# Mutations in an antibody Fv against a bacterial DUF2442 domain-containing protein

The target is a bacterial DUF2442 domain-containing protein: MDITHVEAIANHRLRVTFREHGSKIFDLRPYLGKGIFKELKNERYFRKVRIVRGGIEWPHQQDLSAETLYYRSVPLR

The starting Fv, with heavy (HC) and light (LC) chains each numbered sequentially, is: VH: QVQLQQSGPELVKPGASVKISCKASGYITELDTASWVKQRPGEGPEWIGRIFMDVGKSSSTGKFKDKATLTADKSSNTAYIHLSSLTSEDSAVYFCARYNVLVRKYYWGQGTTLTVSS VL: DIQMTQSPASLSASVGEAVTITCRLSENVGNNLAWYQQKQGKSPQLLVYRASRLEEGVPSRFSGSGSGTQFSLKINSLQPEDFGTYYCQHNSHETYTFGGGTKLEIK

Co-folded model of the target and the binder:
């Protein structure tokens, strides 16, 4: 599952585009009170997400695998 | 404070099946994964695959696709590996590992020795 | 599959010396490369993740470097407890591999 695009959108959500599976929406709000994901509450920092091999990451080592994004995201309509 | 406890050693005959468990105690998140690693004596570790505990979806390397089935029981916080059609090549120590992405920690089980003997 | 070549396969060094172990991959994995230590009879223990990040509790004499296709683990000022086998490992996709290992013997 290769990610070709990731975009931070409103309400702490990500639009994630997969090479062979289109775009999906991942909602980070359930995780913003937990562990190192608390920092993602800051919108400016949240927008620093980037694609890495196998998933996405933020500068201070928060990451999500492509599989997590695929299985836990909802389709974009 | 997370501890992983694997099921005990197994001695089985060729052609049989076995199911090894890995139970976590302590806090685990819905984004958690459980991975399985095979290690034969004198060899390096070999990654089998992983399962996403919450949704029950798994992936494994092609070598283990027809050998191993990964399952999870979220209510008991237990991951399983089912090994089928056992041969002597399956004799090894099997390790589980759990990854908590929210605190970026791996937790390892103690290993389960499987001996396949005629 | 991504091919991983770990070198050397074995080495001996004295307490207090520095050693470097390398891992070369057939494909670019960015920084998604980990280093593990394994003592006989024990599970693998994570030392370094994301090429250069030291796992909590790991002594600062361990350091990782590299990116893309070539990575190194350096151990400064070897201690008696550092003997064992070291593995590089990646998991950037559904394919997970360990390197062949480096057996470190302390003279």
């Amino acid at each position: 599952m290769d990610i070709t695009h990731v975009e931070a959108i409103a309400n702490h959500r990500l639009r994630v585009t997969f090479r062979e599976h289109g775009s999906k929406i991942f909602d980070l709000r359930p995780y913003l009170g937990k562990g190192i994901f608390k920092e993602l509450k800051n919108e400016r920092y949240f927008r620093k997400v980037r694609i890495v091999r196998g998933g996405i990451e933020w500068p201070h080592q928060q990451d999500l695998s492509a599989e997590t994004l695929y299985y836990r995201s909802v389709p974009l309509r | 404070q997370v501890q992983l406890q694997q099921s005990g050693p197994e001695l089985v005959k060729p052609g049989a099946s076995v199911k090894i468990s890995c139970k976590a105690s302590g806090y685990i998140t819905e984004l958690d994964t459980a991975s399985w690693v095979k290690q034969r004596p004198g060899e390096g570790p070999e990654w089998i695959g992983r399962i996403f505990m919450d949704v029950g979806k798994s992936s494994s390397t092609g070598k283990f696709k027809d050998k191993a089935t990964l399952t999870a029981d979220k209510s008991s916080n237990t991951a399983y590996i089912h090994l089928s059609s056992l041969t002597s090549e399956d004799s090894a120590v099997y390790f589980c590992a759990r990854y908590n992405v929210l605190v970026r920690k791996y937790y390892w089980g103690q290993g389960t020795t499987l001996t396949v003997s005629s | 599959d991504i091919q991983m070549t770990q070198s050397p396969a074995s080495l001996s060094a004295s307490v207090g010396e520095a050693v470097t172990i390398t891992c070369r991959l057939s494909e670019n994995v960015g920084n998604n490369l980990a280093w593990y230590q394994q003592k006989q009879g024990k599970s693998p223990q994570l030392l370094v993740y994301r090429a250069s990040r030291l796992e909590e509790g790991v002594p600062s004499r361990f350091s990782g470097s590299g990116s893309g296709t070539q990575f190194s683990l350096k151990i400064n000022s070897l201690q008696p407890e550092d003997f064992g086998t070291y593995y590089c490992q990646h998991n950037s996709h559904e394919t997970y591999t360990f390197g062949g290992g480096t057996k470190l013997e302390i003279k």

All structures and binding changes described here are computed predictions, and none has been measured.

Design 1. HC Phe52→Tyr with LC Ser92→Thr is predicted to leave binding about unchanged. In CDR-H2, Tyr52 lies against the target's helical Glu67, Thr68 and Tyr71 just as Phe does, and its hydroxyl finds no new partner. In CDR-L3, Thr92 trades the serine's hydrogen bond to target Arg53 for packing against the same residue. The starting Fv remains the incumbent, the best design so far.

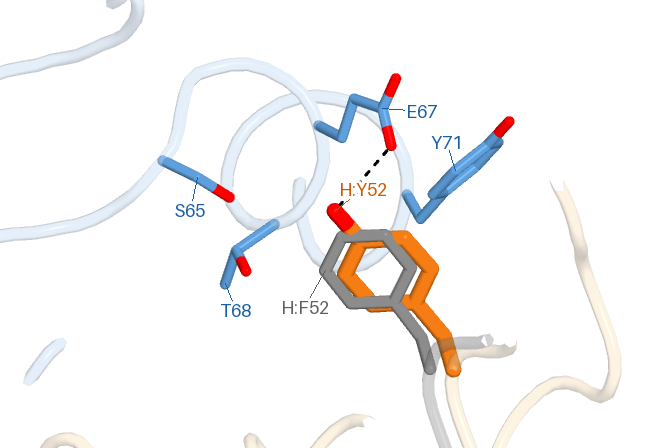
HC Phe52→Tyr beside target Glu67, Thr68 and Tyr71, with the old side chain in gray, the new one in orange and target residues in blue. These views use one predicted model apiece and draw its polar contacts as dashes; only those that persist from model to model count as bonds in the text.

Design 2. LC Val29→Leu with LC Arg53→Gln scores level with the incumbent. The longer Leu29 in CDR-L1 rests on target Arg53, which Val only grazes, while Gln53 in CDR-L2 gives up a marginal contact with target Gln61. Elsewhere, HC Tyr27 and Ser59 gain hydrogen bonds to target Lys34 and Glu67 respectively, and HC Val55 leaves target Tyr71. These shifts bring no net gain, and neither mutation is kept.

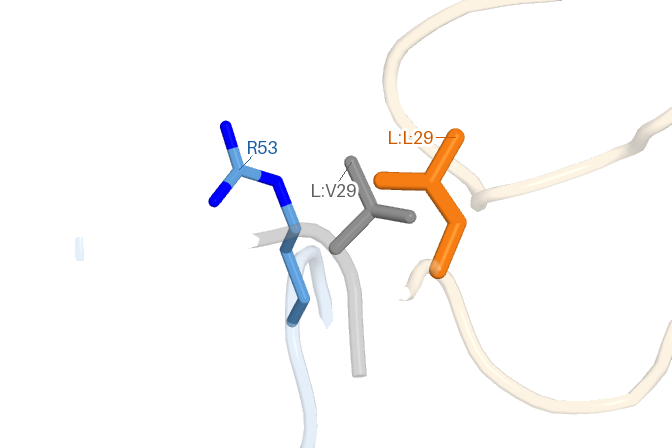
LC Val29→Leu beside target Arg53.

Design 3. HC Glu30→Asp with HC Val103→Pro is predicted to impair binding severely. In the incumbent, Glu30 of CDR-H1 packs against target Tyr31, and Val103 of CDR-H3 brushes target Gly35. The variant cannot be placed reliably on the target, so its contacts are unknown. Proline restricts the backbone and might distort the neighboring HC Leu102, whose main chain hydrogen-bonds to that of target Ile36, but this pair alone cannot assign the blame. Both mutations are dropped.

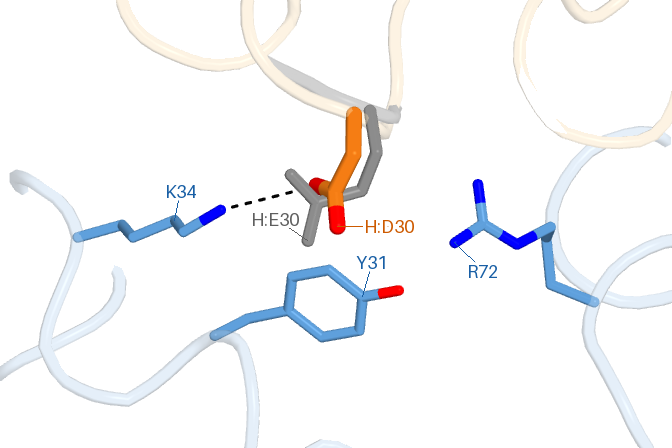
HC Glu30→Asp with target Tyr31, Lys34 and Arg72.

Design 4. HC Leu31→Ser with LC Arg50→Lys is a poorer predicted binder and is set aside. Leu31 in CDR-H1 packs on target Tyr31, whereas the small Ser only skims that ring and target Arg72. LC Arg50 in CDR-L2 forms salt bridges with the target's strand residues Glu57 and Asp63, but Lys keeps only Asp63, perhaps because its amine cannot span what a broad guanidinium can. HC Val55 also loses target Tyr71, and HC Arg104 loses target Gln61. Either mutation could contribute.

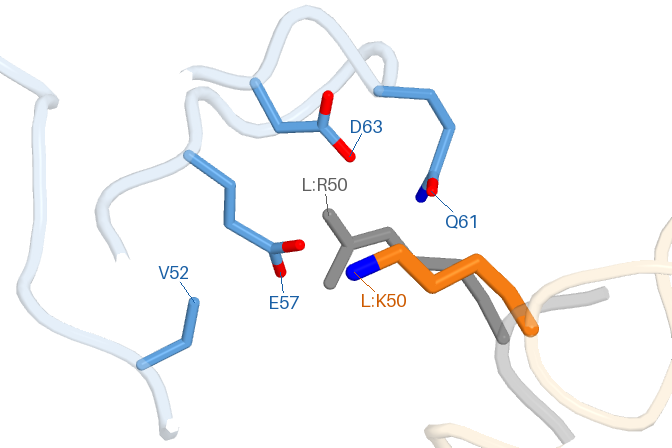
LC Arg50→Lys with target Glu57, Gln61 and Asp63.

Design 5. HC Tyr99→Asn with HC Arg104→Leu, both in CDR-H3, scores far below the incumbent. Tyr99 makes only a glancing contact with target Asp63, while Arg104 lies against target Ile36 and Gln61. No dependable binding pose emerges for the variant. Removing a positive charge near the acidic Asp63 is a plausible cause, as is losing an aromatic ring that may support the loop. The incumbent stays.

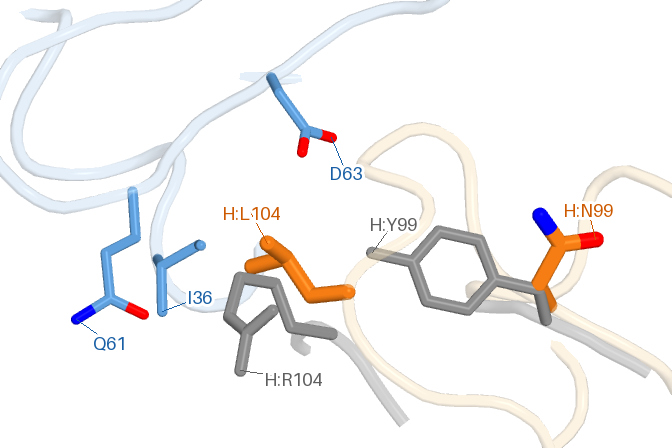
HC Arg104→Leu and Tyr99→Asn, overlaid on the earlier design's pose, with target Ile36, Gln61 and Asp63.

Design 6. HC Leu102→Phe with LC Glu94→Thr is predicted to improve binding greatly. Phe102 retains leucine's packing on target Lys34 and Phe37 and the main-chain hydrogen bond to Ile36, and its larger ring also reaches target Tyr31. In CDR-L3, Thr94 removes a negative charge that sat close to target Glu67, and lightly touches target Gly54. HC Leu31 gains packing on target Thr68 and Arg72, and HC Glu30 gains a backbone hydrogen bond with Arg72. Fuller aromatic packing and relief of repulsion probably both help, though their shares are unknown. This becomes the incumbent.

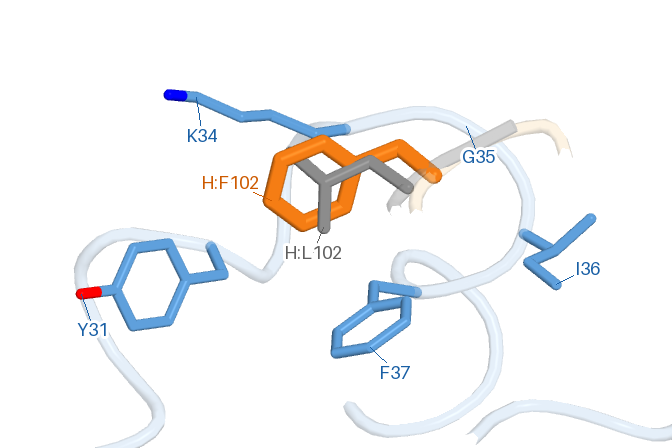
HC Leu102→Phe with target Tyr31, Lys34, Ile36 and Phe37.

Design 7. HC Asp54→Trp with HC Phe102→Asp is expected to hurt badly. Trp54 in CDR-H2 packs against target Arg72 but cannot replace the aspartate's salt bridge to it. Asp102 preserves the main-chain bond to target Ile36 while losing the packing on Tyr31, Lys34 and Phe37, and HC Leu31 parts from target Thr68. A carboxylate seems ill suited to this largely aromatic patch, even with a lysine nearby, although the lost salt bridge may matter too. Neither is kept.

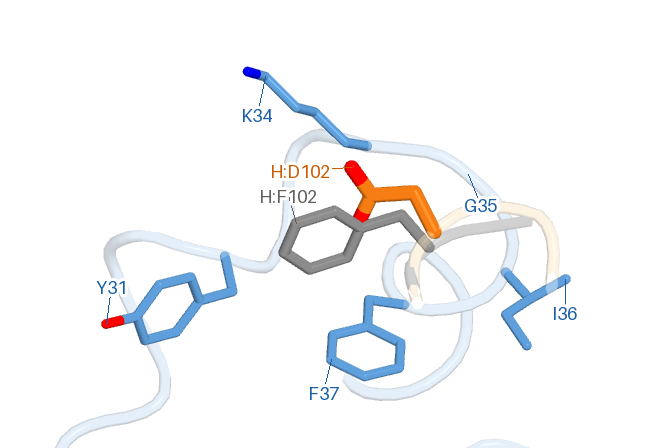
HC Phe102→Asp with target Tyr31, Lys34, Ile36 and Phe37.

Design 8. HC Phe102→Ile with HC Arg104→Tyr is a much poorer predicted binder and is discarded. Ile102 touches the same target residues as Phe, so any cost there is not evident from the contacts. In this incumbent, Arg104 packs on target Ile36 and Gln61, hydrogen-bonds to the Gln61 backbone and forms a salt bridge with Asp63. The uncharged Tyr retains only the Ile36 packing. HC Leu31 also loses target Thr68, and HC Val101 loses target Phe37. The arginine's lost interactions are the most visible explanation, but they are not tested separately.

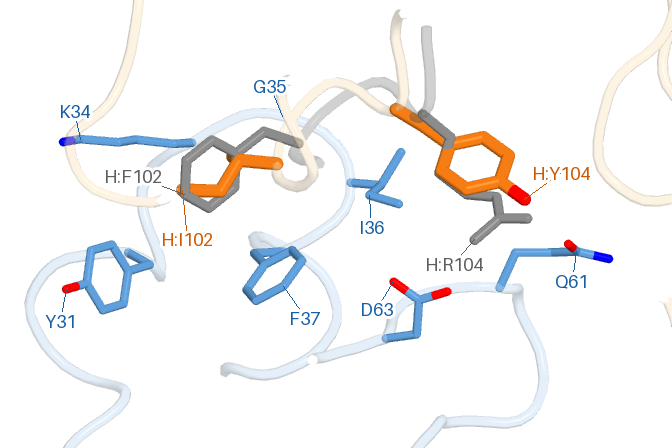
HC Phe102→Ile and Arg104→Tyr with target Tyr31, Ile36, Phe37, Gln61 and Asp63.

Design 9. HC Arg50→His with LC Glu27→Lys makes little difference to predicted binding. His50 in CDR-H2 replaces a salt bridge to target Glu67 with a hydrogen bond. In CDR-L1, Lys27 abandons the glutamate's salt bridge to target Arg53 and finds no stable partner. Neither ion pair appears essential, possibly because water competes for these charges. The incumbent is unchanged.

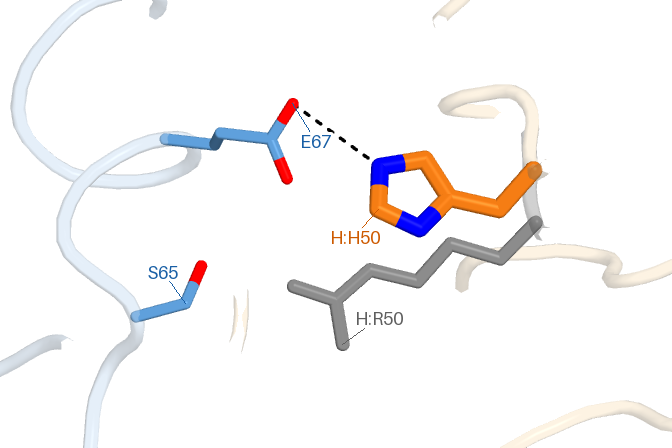
HC Arg50→His with target Ser65 and Glu67.

Design 10. LC Ser92→Asp alone scores above the incumbent. Ser92 has no lasting target contact at this stage, whereas Asp packs against the target's loop residue Arg53. No salt bridge is modelled, but charge complementarity is a reasonable inference, since neutral Thr also packs there in design 1 without a gain. The improvement comes even though HC Arg104 loses its Ile36 packing and its bond to the Gln61 backbone, and LC Arg50 loses its packing on target Gln61. Asp92 is carried forward.

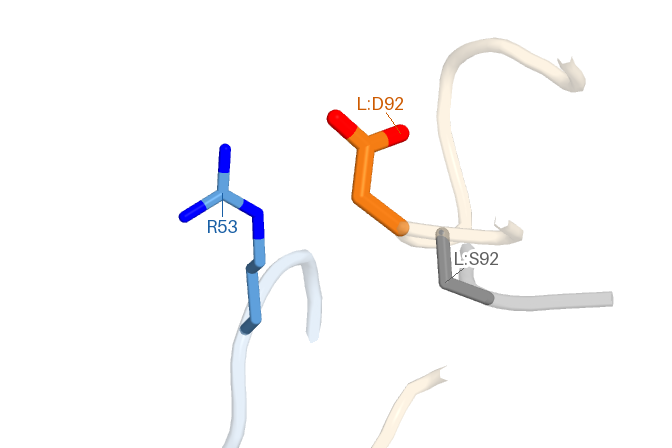
LC Ser92→Asp beside target Arg53.

Design 11. HC Glu30→Asp, now alone, is expected neither to help nor to hurt. The shorter side chain exchanges packing on target Tyr31 for a salt bridge with Lys34 and a backbone hydrogen bond with Arg72, and HC Arg104 regains target Ile36. This tolerance points to HC Pro103 as the likelier problem in design 3, though the backgrounds differ. Glu30 stays.

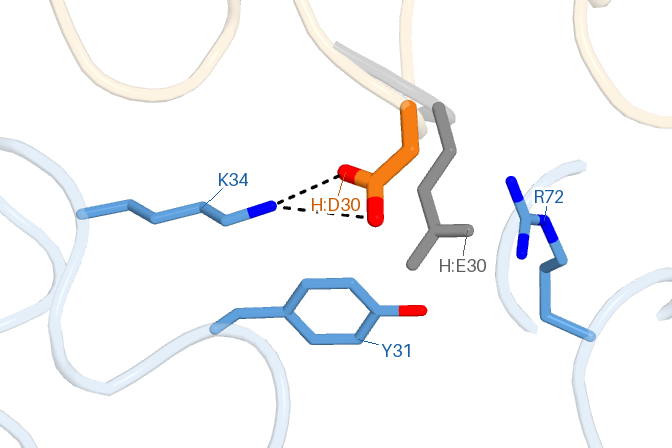
HC Glu30→Asp with target Tyr31, Lys34 and Arg72.

Design 12. HC Phe52→Leu with LC Asn32→Tyr is a better predicted binder. Leu52 still packs on target Glu67 and Tyr71 but no longer reaches Thr68. In CDR-L1, Asn32 has no consistent contact, while Tyr packs on target Val52 and hydrogen-bonds to Glu57. A ring tipped with a hydroxyl suits these neighboring nonpolar and acidic strand residues, making Tyr32 the likelier source of the gain, although neither mutation is isolated. Both enter the new incumbent.

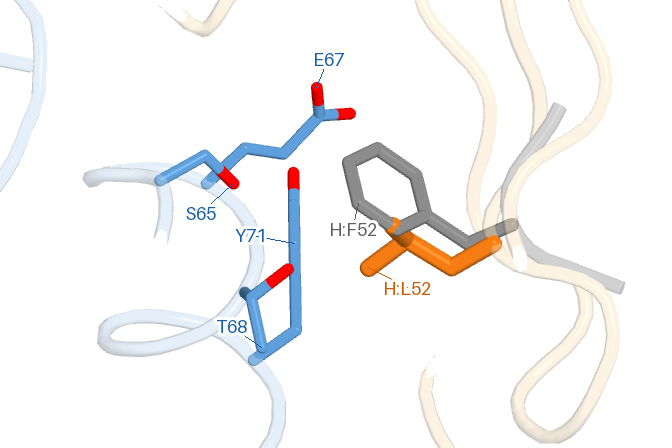
HC Phe52→Leu with target Glu67, Thr68 and Tyr71.

Design 13. HC Leu52→Ile scores about the same as the incumbent. Ile makes the same contacts with target Glu67 and Tyr71, and HC Val55 picks up packing on target Arg72. Together with the Phe and Tyr versions, this suggests that the position accepts hydrophobic bulk of various shapes. Leu52 is retained.

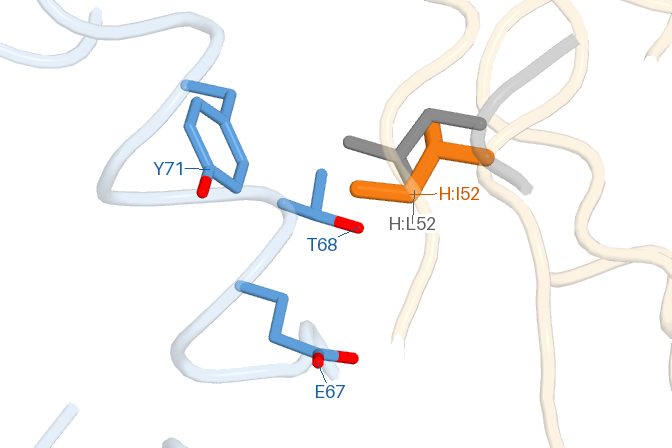
HC Leu52→Ile with target Glu67, Thr68 and Tyr71.

Design 14. HC Leu31→Tyr with HC Arg104→Tyr is predicted to impair binding heavily. The new HC Tyr31 packs on target Tyr31 and Arg72, as Leu does. Tyr104 keeps contact with target Ile36 and Gln61 and even adds a hydrogen bond to the Gln61 backbone. The contacts therefore do not explain the drop. Every design that replaces Arg104 fares badly, which hints that its charge or flexibility matters, but each also carries another mutation. The pair is dropped.

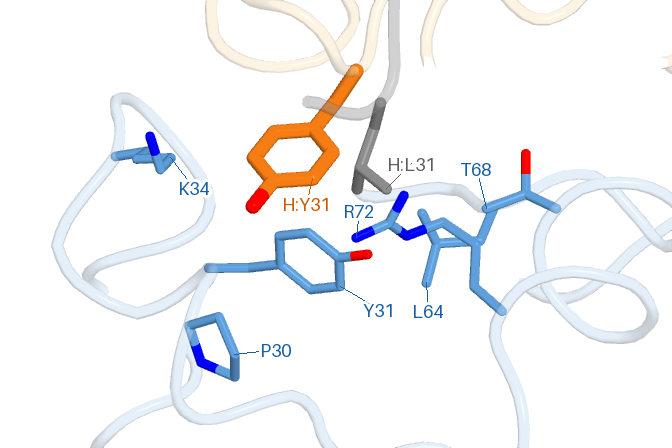
HC Leu31→Tyr with target Tyr31, Lys34, Thr68 and Arg72.

Design 15. LC Tyr32→His with LC Asp92→Arg is expected to hurt. His32 preserves the packing on target Val52 and the hydrogen bond to Glu57, and also packs against Glu57. Arg92 leaves target Arg53 for Val52, consistent with repulsion between like charges and with the benefit of Asp in design 10. The smaller ring at LC 32 may also cost something. HC Arg104 recovers its bond to the target's Gln61 backbone and its salt bridge with Asp63, but this does not compensate, and the incumbent stands.

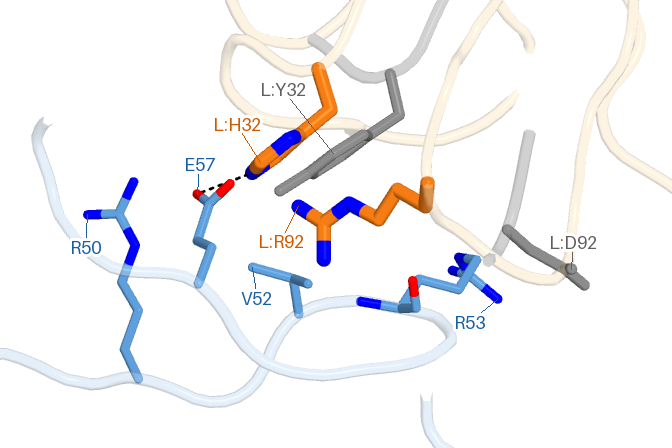
LC Asp92→Arg and Tyr32→His with target Val52, Arg53 and Glu57.

Design 16. HC Val101→Phe scores far below the incumbent. Val101 in CDR-H3 packs on target Phe37. Phe keeps that contact and extends to target Asp63 and Leu64, while HC Glu30 loses target Tyr31. As the only mutation, it is responsible for the drop despite touching more of the target. The ring may crowd a site sized for valine or shield the Asp63 carboxylate from water. Val101 stays.

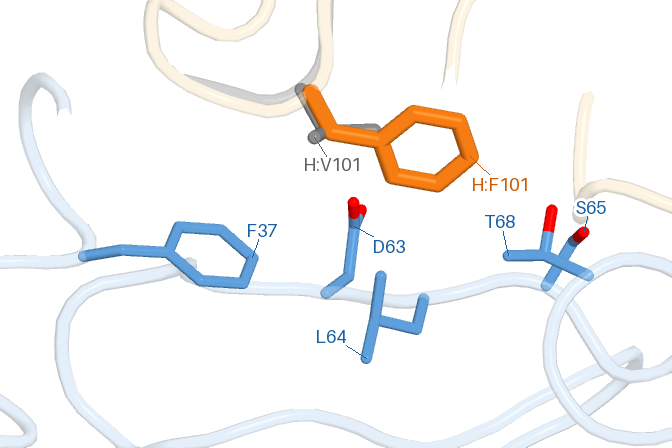
HC Val101→Phe with target Phe37, Asp63 and Leu64.

Design 12 is the best overall, with a confidently modelled interface and much better predicted binding than the starting Fv. It carries HC Phe52→Leu and Leu102→Phe, and LC Asn32→Tyr, Ser92→Asp and Glu94→Thr.

Its sequence is: VH: QVQLQQSGPELVKPGASVKISCKASGYITELDTASWVKQRPGEGPEWIGRILMDVGKSSSTGKFKDKATLTADKSSNTAYIHLSSLTSEDSAVYFCARYNVFVRKYYWGQGTTLTVSS VL: DIQMTQSPASLSASVGEAVTITCRLSENVGNYLAWYQQKQGKSPQLLVYRASRLEEGVPSRFSGSGSGTQFSLKINSLQPEDFGTYYCQHNDHTTYTFGGGTKLEIK

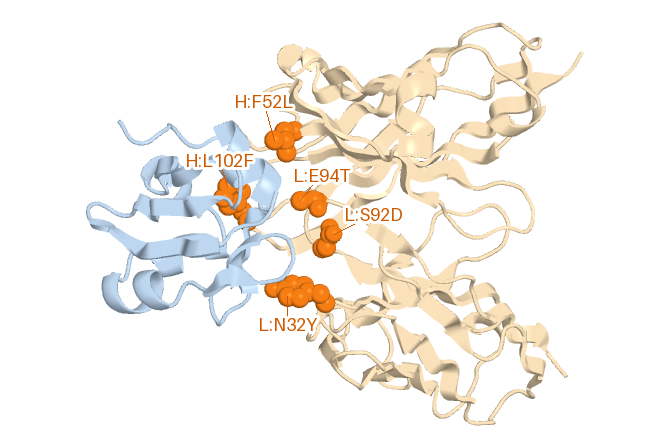
The final complex, with the target in pale blue, the Fv in pale orange and side chains that differ from the start as orange spheres.

On the target's Tyr31, Lys34 and Phe37 patch, the predictions favor an aromatic side chain at HC 102, with its main chain bonded to Ile36. They favor a compact Val at HC 101 against Phe37, and retaining Leu at HC 31 against target Tyr31 and Arg72. Along the target helix bearing Glu67, Tyr71 and Arg72, they accept varied hydrophobic residues at HC 52 and support keeping HC Asp54 opposite Arg72. On the target's strands, they favor LC Arg50 across Glu57 and Asp63, HC Arg104 beside Gln61, and LC Tyr32 against Val52 and Glu57. Target Arg53 is best met by an acid at LC 92.

The predictions argue against Phe at HC 101, Asp at HC 102, Pro at HC 103, replacing HC Arg104, and like charges facing target Glu67 or Arg53. Only the effects of LC Asp92 and HC Phe101 among these gains and losses are isolated, so the other preferences are inferred from paired mutations.